Residue replacements in a nanobody directed at the toxin RelE

The target was the addiction module toxin RelE from Pseudomonadota: MPEKKPLEWSPRAQRNIESIRDYIAVDNPVAAQSVLGEIRRVAESLRNFPMMGHAGERVGTRELVLSKYPYTLIYRLTPKKIGIVAVTHQSRKYLS

The starting nanobody, numbered sequentially rather than by an antibody scheme, was: EVQLVESGGGLVQAGGSLRLSCVASGIISSNYWMAWYRQPPGNERDWVATIFRSLTFYADSVKGRFTVSRDNAKNTLYLQMNSLEPEDTATYYCWDKARNIWGQGTLVTVSS

Every structure and binding outcome below was predicted by computation, not measured.

1. The starting design was the first template. L55T and F57L altered its CDR2, where Leu55 lay against the target's Lys68 and Phe57 against the target's Met52 and Leu64. With both installed, the binder was predicted to be far inferior. No reliable placement emerged, perhaps because the smaller side chains covered less nonpolar surface.

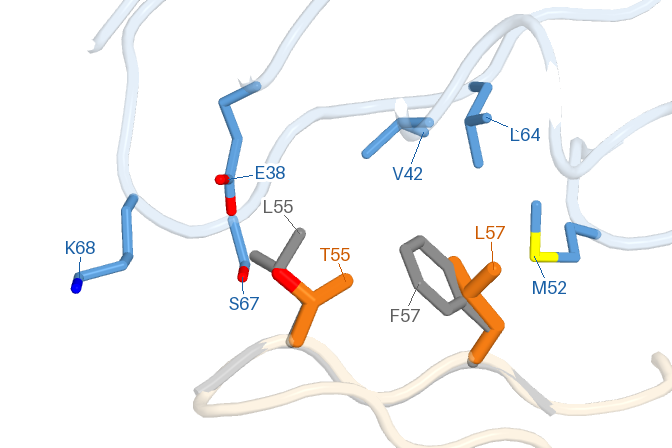
L55T and F57L overlaid on the template pose, with old side chains gray, new ones orange, and target residues, including Met52, Leu64 and Lys68, blue. In every panel, a dashed line is a polar contact in that particular model; the text counts only contacts that most of the models share.

2. W33V and W95Y replaced two tryptophans. Trp33 in CDR1 touched the target's Val42, Ser45 and Phe49, and Trp95 in CDR3 its Pro2, Asn48 and Phe49. In the modelling, the pair appeared to compromise binding severely. The pose became uncertain, possibly because two neighbours of Phe49 shrank at once.

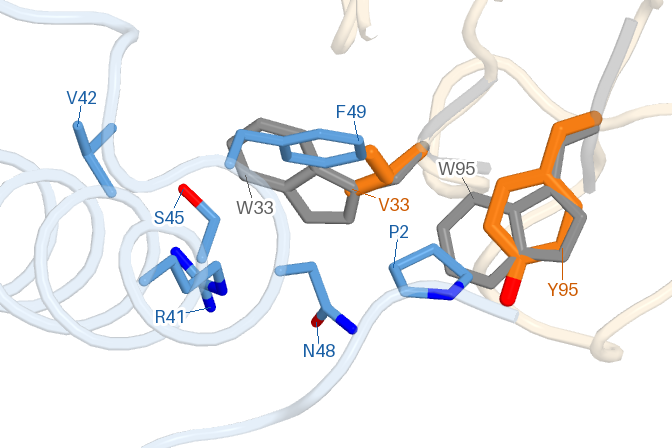
W33V and W95Y overlaid on the template pose near target Val42, Asn48 and Phe49.

3. T50S, L55V and W95L shortened Thr50 and Trp95, both against the target's Phe49, and Leu55, beside its Lys68. Once they were in the sequence, predicted affinity was much lower. No dependable complex was found, and looser packing was a plausible cause.

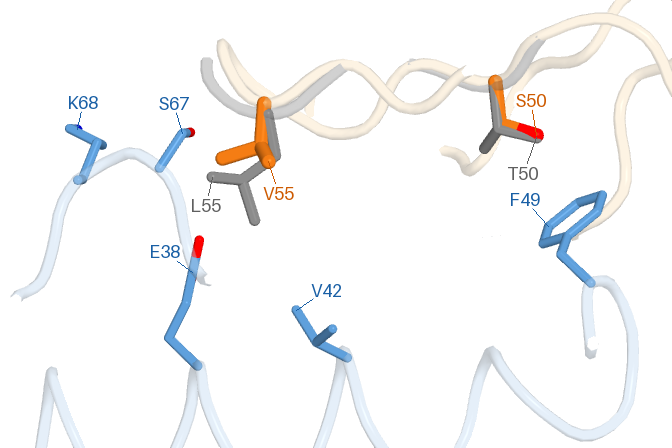
T50S and L55V overlaid on the template pose near target Phe49 and Lys68.

4. F52M, S54G and W95F changed Phe52, which rested on the target's Arg41, Ser54, which met its Lys68, and again Trp95. The set was a large predicted loss for binding, with no settled pose. Every variant that altered Trp95 had now fared badly, suggesting that its broad ring mattered, although it was never changed alone.

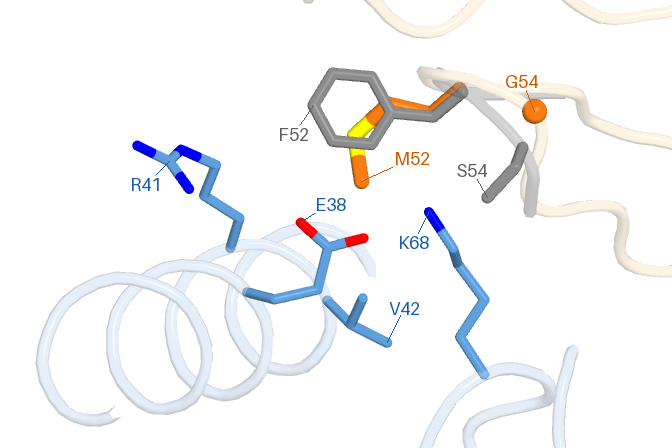
F52M and S54G overlaid on the template pose near target Arg41 and Lys68.

5. N31D and Y32D put acids into CDR1, where neither Asn31 nor Tyr32 had lasting contact with the target. The predicted consequence was strengthened binding, and this variant became the template. The aspartates made no lasting contacts either, so contacts did not explain the gain. Longer-range attraction to basic target residues such as Arg41 was one possibility.

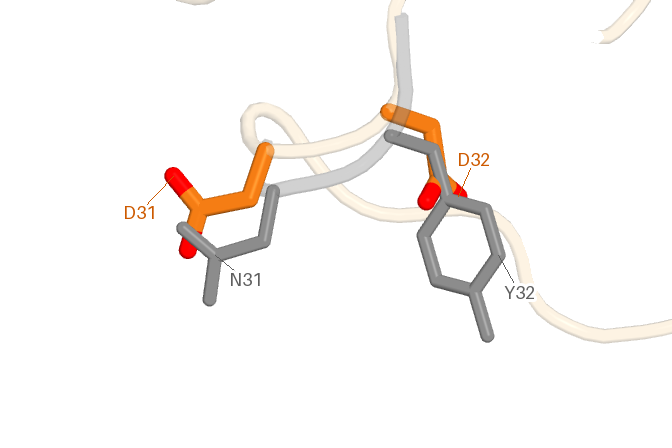
N31D and Y32D, with no target residue near enough to draw.

6. T50G, L55Y and Y58W came next. Thr50 sat on the target's Phe49, Leu55 now only grazed its Glu38, Val42, Ser67 and Lys68, and Tyr58 brushed its Met51. Were the binder to take on all three, the expected result would be a heavy loss of binding, so the template stayed. The pose was unreliable; glycine may have left a gap beside Phe49, or the larger rings may have fitted poorly.

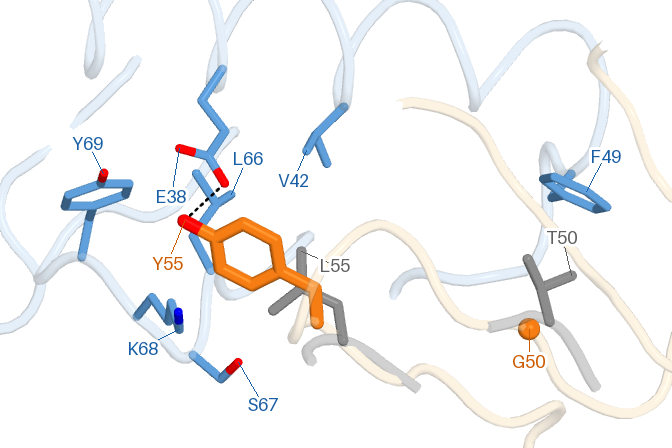
T50G and L55Y near target Val42, Phe49, Lys68 and Tyr69.

7. A35E, F52L and Y58G replaced Ala35, against the target's Phe49, Phe52, against its Arg41, and Tyr58, at the fringe by its Met51. With these installed, the binder was modelled as far inferior and could not be placed with confidence. Burying a charged glutamate against Phe49 would be costly, making A35E a reasonable but unproven suspect.

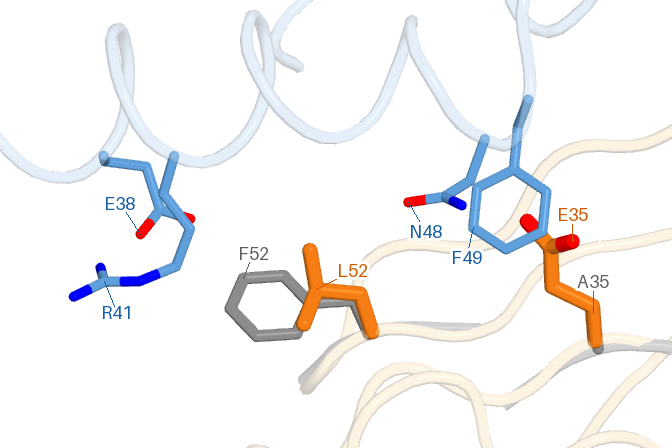
A35E and F52L overlaid on the template pose near target Arg41 and Phe49.

8. R53K, F57W and N100D were combined. Arg53 formed a salt bridge with the target's Glu38 but lay near its like-charged Arg41 and Lys68. Phe57 covered the target's Met52 and Leu64, and Asn100 grazed its Met1. The set appeared neutral in the predictions, and the template was kept. Lys53 lost the bridge and remained near Arg41, Trp57 held only Met52, and Asp100 settled against Met1. These changes were either minor or offset one another.

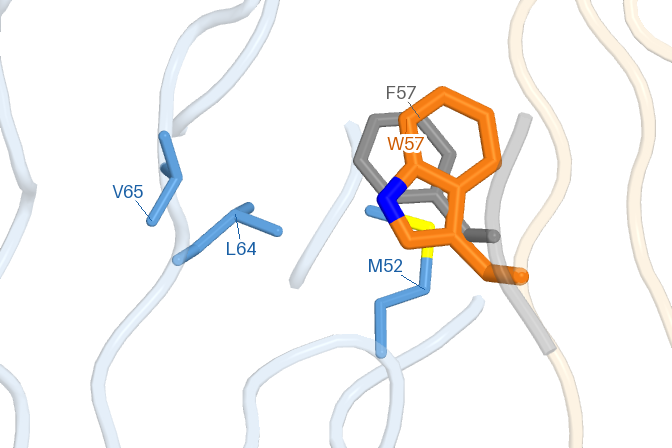
F57W near target Met52, Leu64 and Val65.

9. W33S, R53W and Y58I removed Trp33 from the target's Val42, Ser45, Phe49 and Met52, Arg53 from its bridge to the target's Glu38, and Tyr58 from beside the target's Met51. Once they were in place, expected affinity was much lower, with no trustworthy pose. Serine may have given up the tryptophan's packing without offering a charge pairing in return.

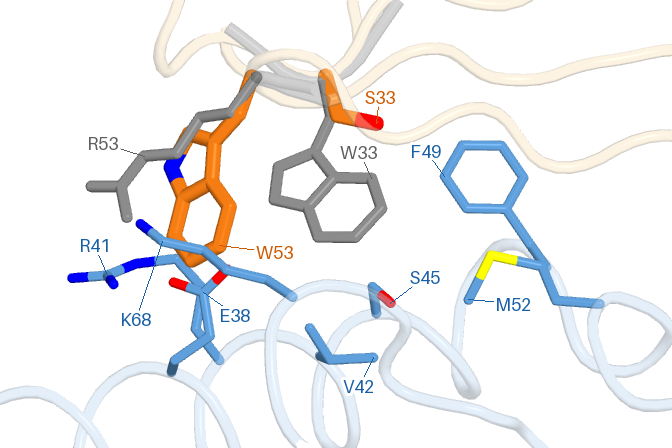
W33S and R53W overlaid on the template pose near target Glu38, Arg41 and Phe49.

10. S29D, T50P and L55F changed Ser29, which had no stable target contact, Thr50, on the target's Phe49, and the loosely engaged Leu55. Together they were a predicted gain for binding and gave the new template. Asp29 stayed unengaged, but Pro50 touched both Phe49 and Met52 of the target, and Phe55 nestled against its Val42, Leu66, Lys68 and Tyr69. The target's Arg41 gained a backbone hydrogen bond from Asp31 and a salt bridge with Asp32, and binder Phe52 reached Val42. Fuller nonpolar packing and these polar links probably outweighed what was lost: Trp33 left the target's Phe49, Tyr37 left its Pro2, and Lys97 lost a hydrogen bond to its Asn48.

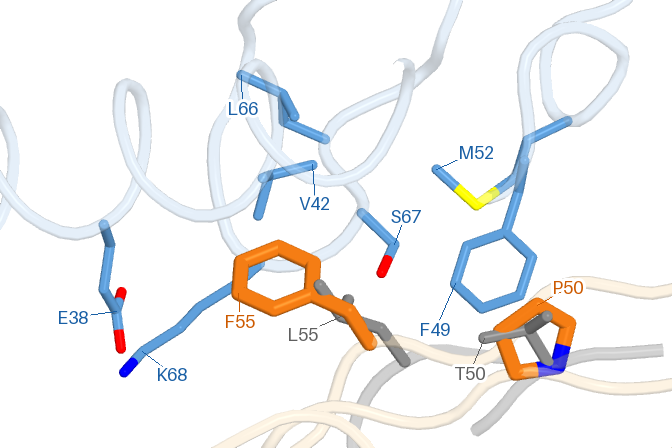
T50P and L55F near target Val42, Phe49, Met52, Leu66 and Lys68.

11. F52I, R53K and S54Y altered consecutive CDR2 residues. Phe52 lay on the target's Arg41 and Val42, Arg53 paired with its Glu38, and Ser54 skimmed its Ser67 and Lys68. The computed consequence was greatly weakened binding, without a credible pose. Since R53K had been tolerated in variant 8, crowding by Tyr54 or a poor fit of Ile52 among these neighbours seemed likelier.

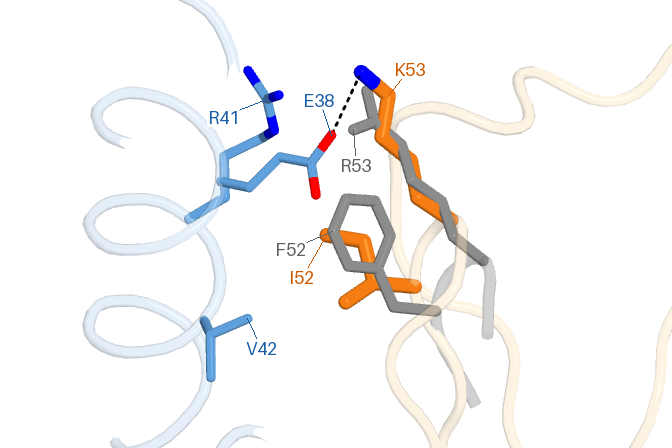
F52I and R53K near target Glu38, Arg41 and Val42.

12. W33D, F52I and K97N replaced Trp33, on the target's Val42, Ser45 and Met52, Phe52, on its Arg41 and Val42, and Lys97, only just touching its Asn48. Were the binder to adopt them, the predicted result would be an improvement in binding, so this variant became the template. Asp33 formed a salt bridge with Arg41, while Asp32 lost its own. Ile52 kept the old phenylalanine's partners and added Ser45 and Met52, and Asn97 hydrogen-bonded to Asn48. Binder Ser54 gained a hydrogen bond to the target's Lys68, and Phe55 packed against its Glu38 as Arg53 withdrew. Isoleucine seemingly took over surface vacated by the tryptophan, which could explain why F52I fared differently here than in variant 11.

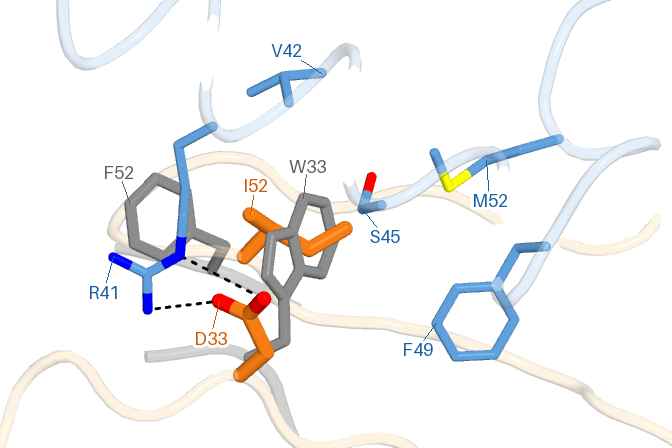
W33D and F52I near target Arg41, Val42, Ser45 and Met52.

13. D33W, P50T and F55L restored three starting residues. Asp33 had paired with the target's Arg41, Pro50 had touched its Phe49 and Met52, and Phe55 had spanned its Glu38, Val42, Leu66, Lys68 and Tyr69. With these installed, the binder was expected to be far inferior. No clear pose remained, presumably because a salt bridge and two well-fitted side chains went together.

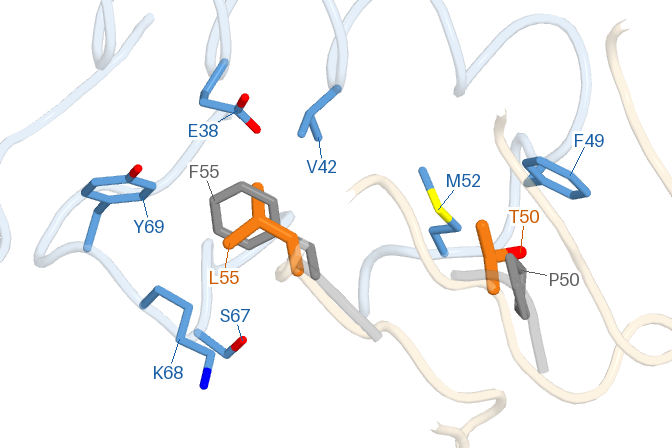
P50T and F55L near target Phe49, Met52, Lys68 and Tyr69.

14. D33F, P50L and W95N changed Asp33 and Pro50 again, along with Trp95, which lay on the target's Asn48 and Phe49. By computation, they appeared to compromise binding badly, leaving the placement unresolved. Phenylalanine could not supply a charge for Arg41, and asparagine probably left Phe49 poorly covered.

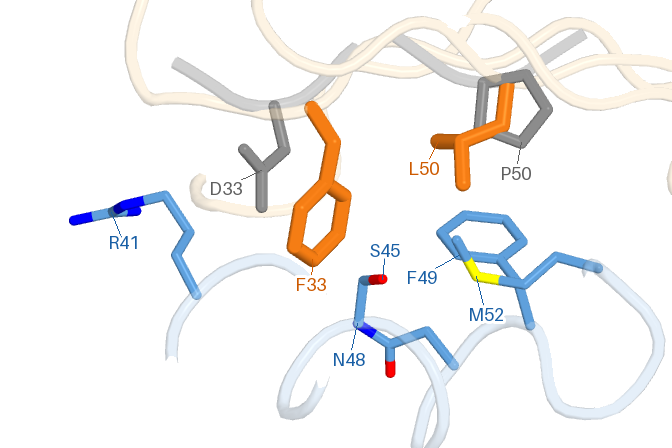
D33F and P50L near target Arg41, Phe49 and Met52.

15. D31N, I52L and F57L were chemically conservative. Asp31 bonded through its backbone to the target's Arg41, Ile52 touched its Arg41, Val42, Ser45 and Met52, and Phe57 its Val42, Met52 and Leu64. Once they were in the sequence, modelled affinity was much lower and the pose doubtful. Leucine may have had the wrong shape at either site, and the lost charge may also have counted.

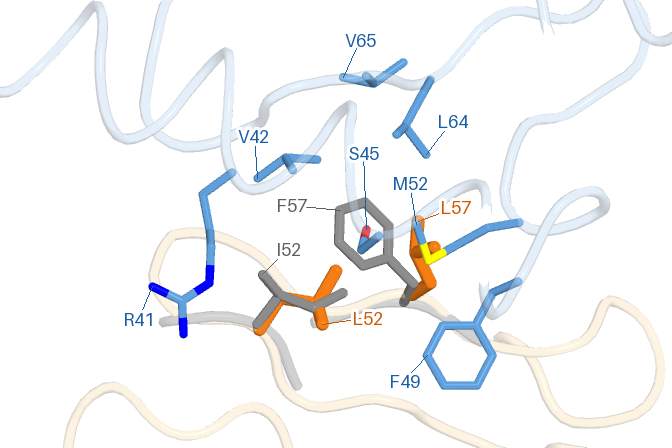
I52L and F57L overlaid on the template pose near target Val42, Met52 and Leu64.

16. D33W, P50T and R53K changed Asp33, paired with the target's Arg41, Pro50, on its Phe49 and Met52, and Arg53, now merely close to the like-charged Arg41. They were a large predicted loss for binding, with no convincing pose. Phe55 was retained this time, so the result pointed toward Asp33, Pro50 or both.

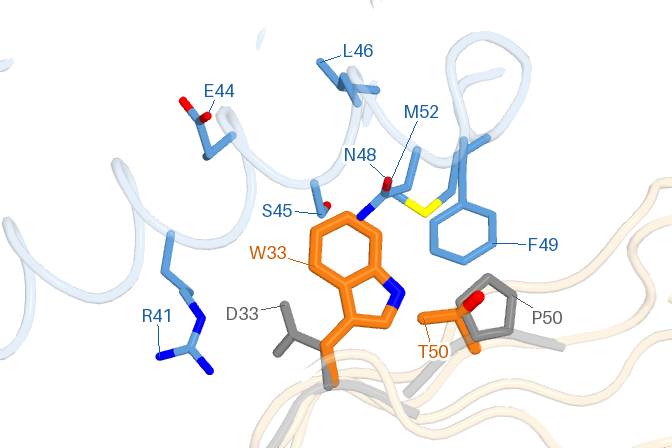
D33W and P50T overlaid on the template pose near target Arg41, Phe49 and Met52.

Variant 12 was the best overall, with a confidently modelled interface and predicted binding far better than the start. It carried S29D, N31D, Y32D, W33D, T50P, F52I, L55F and K97N: EVQLVESGGGLVQAGGSLRLSCVASGIIDSDDDMAWYRQPPGNERDWVAPIIRSFTFYADSVKGRFTVSRDNAKNTLYLQMNSLEPEDTATYYCWDNARNIWGQGTLVTVSS

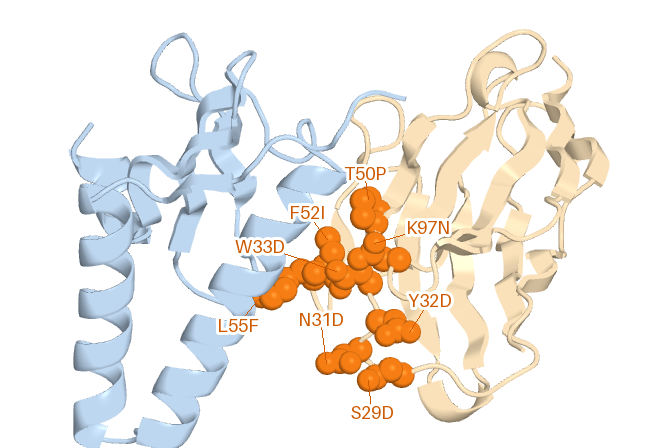
The final complex, with the target pale blue, the binder pale orange, and side chains that differ from the start as orange spheres.

The predictions favored nonpolar cover for the target's Phe49 and Met52. Binder Ala35, Tyr37, Trp47, Pro50 and Trp95 surrounded Phe49, while Trp47, Pro50, Ile52 and Phe57 met Met52. Phenylalanines at binder positions 55 and 57 extended that cover across the target's Val42, Leu64, Leu66 and Tyr69.

Around this core, they favored an acidic CDR1 facing the target's Arg41, with Asp33 supplying the salt bridge and Asp31 a backbone hydrogen bond. Small polar side chains, Ser54 and Asn97, suited the target's Lys68 and Asn48.

They disfavored variants that shrank Trp95, put leucine at 57, introduced a charge at 35, or gave up Asp33 and Pro50 once these were established. Because replacements always came in groups, these preferences applied more firmly to combinations than to any single residue.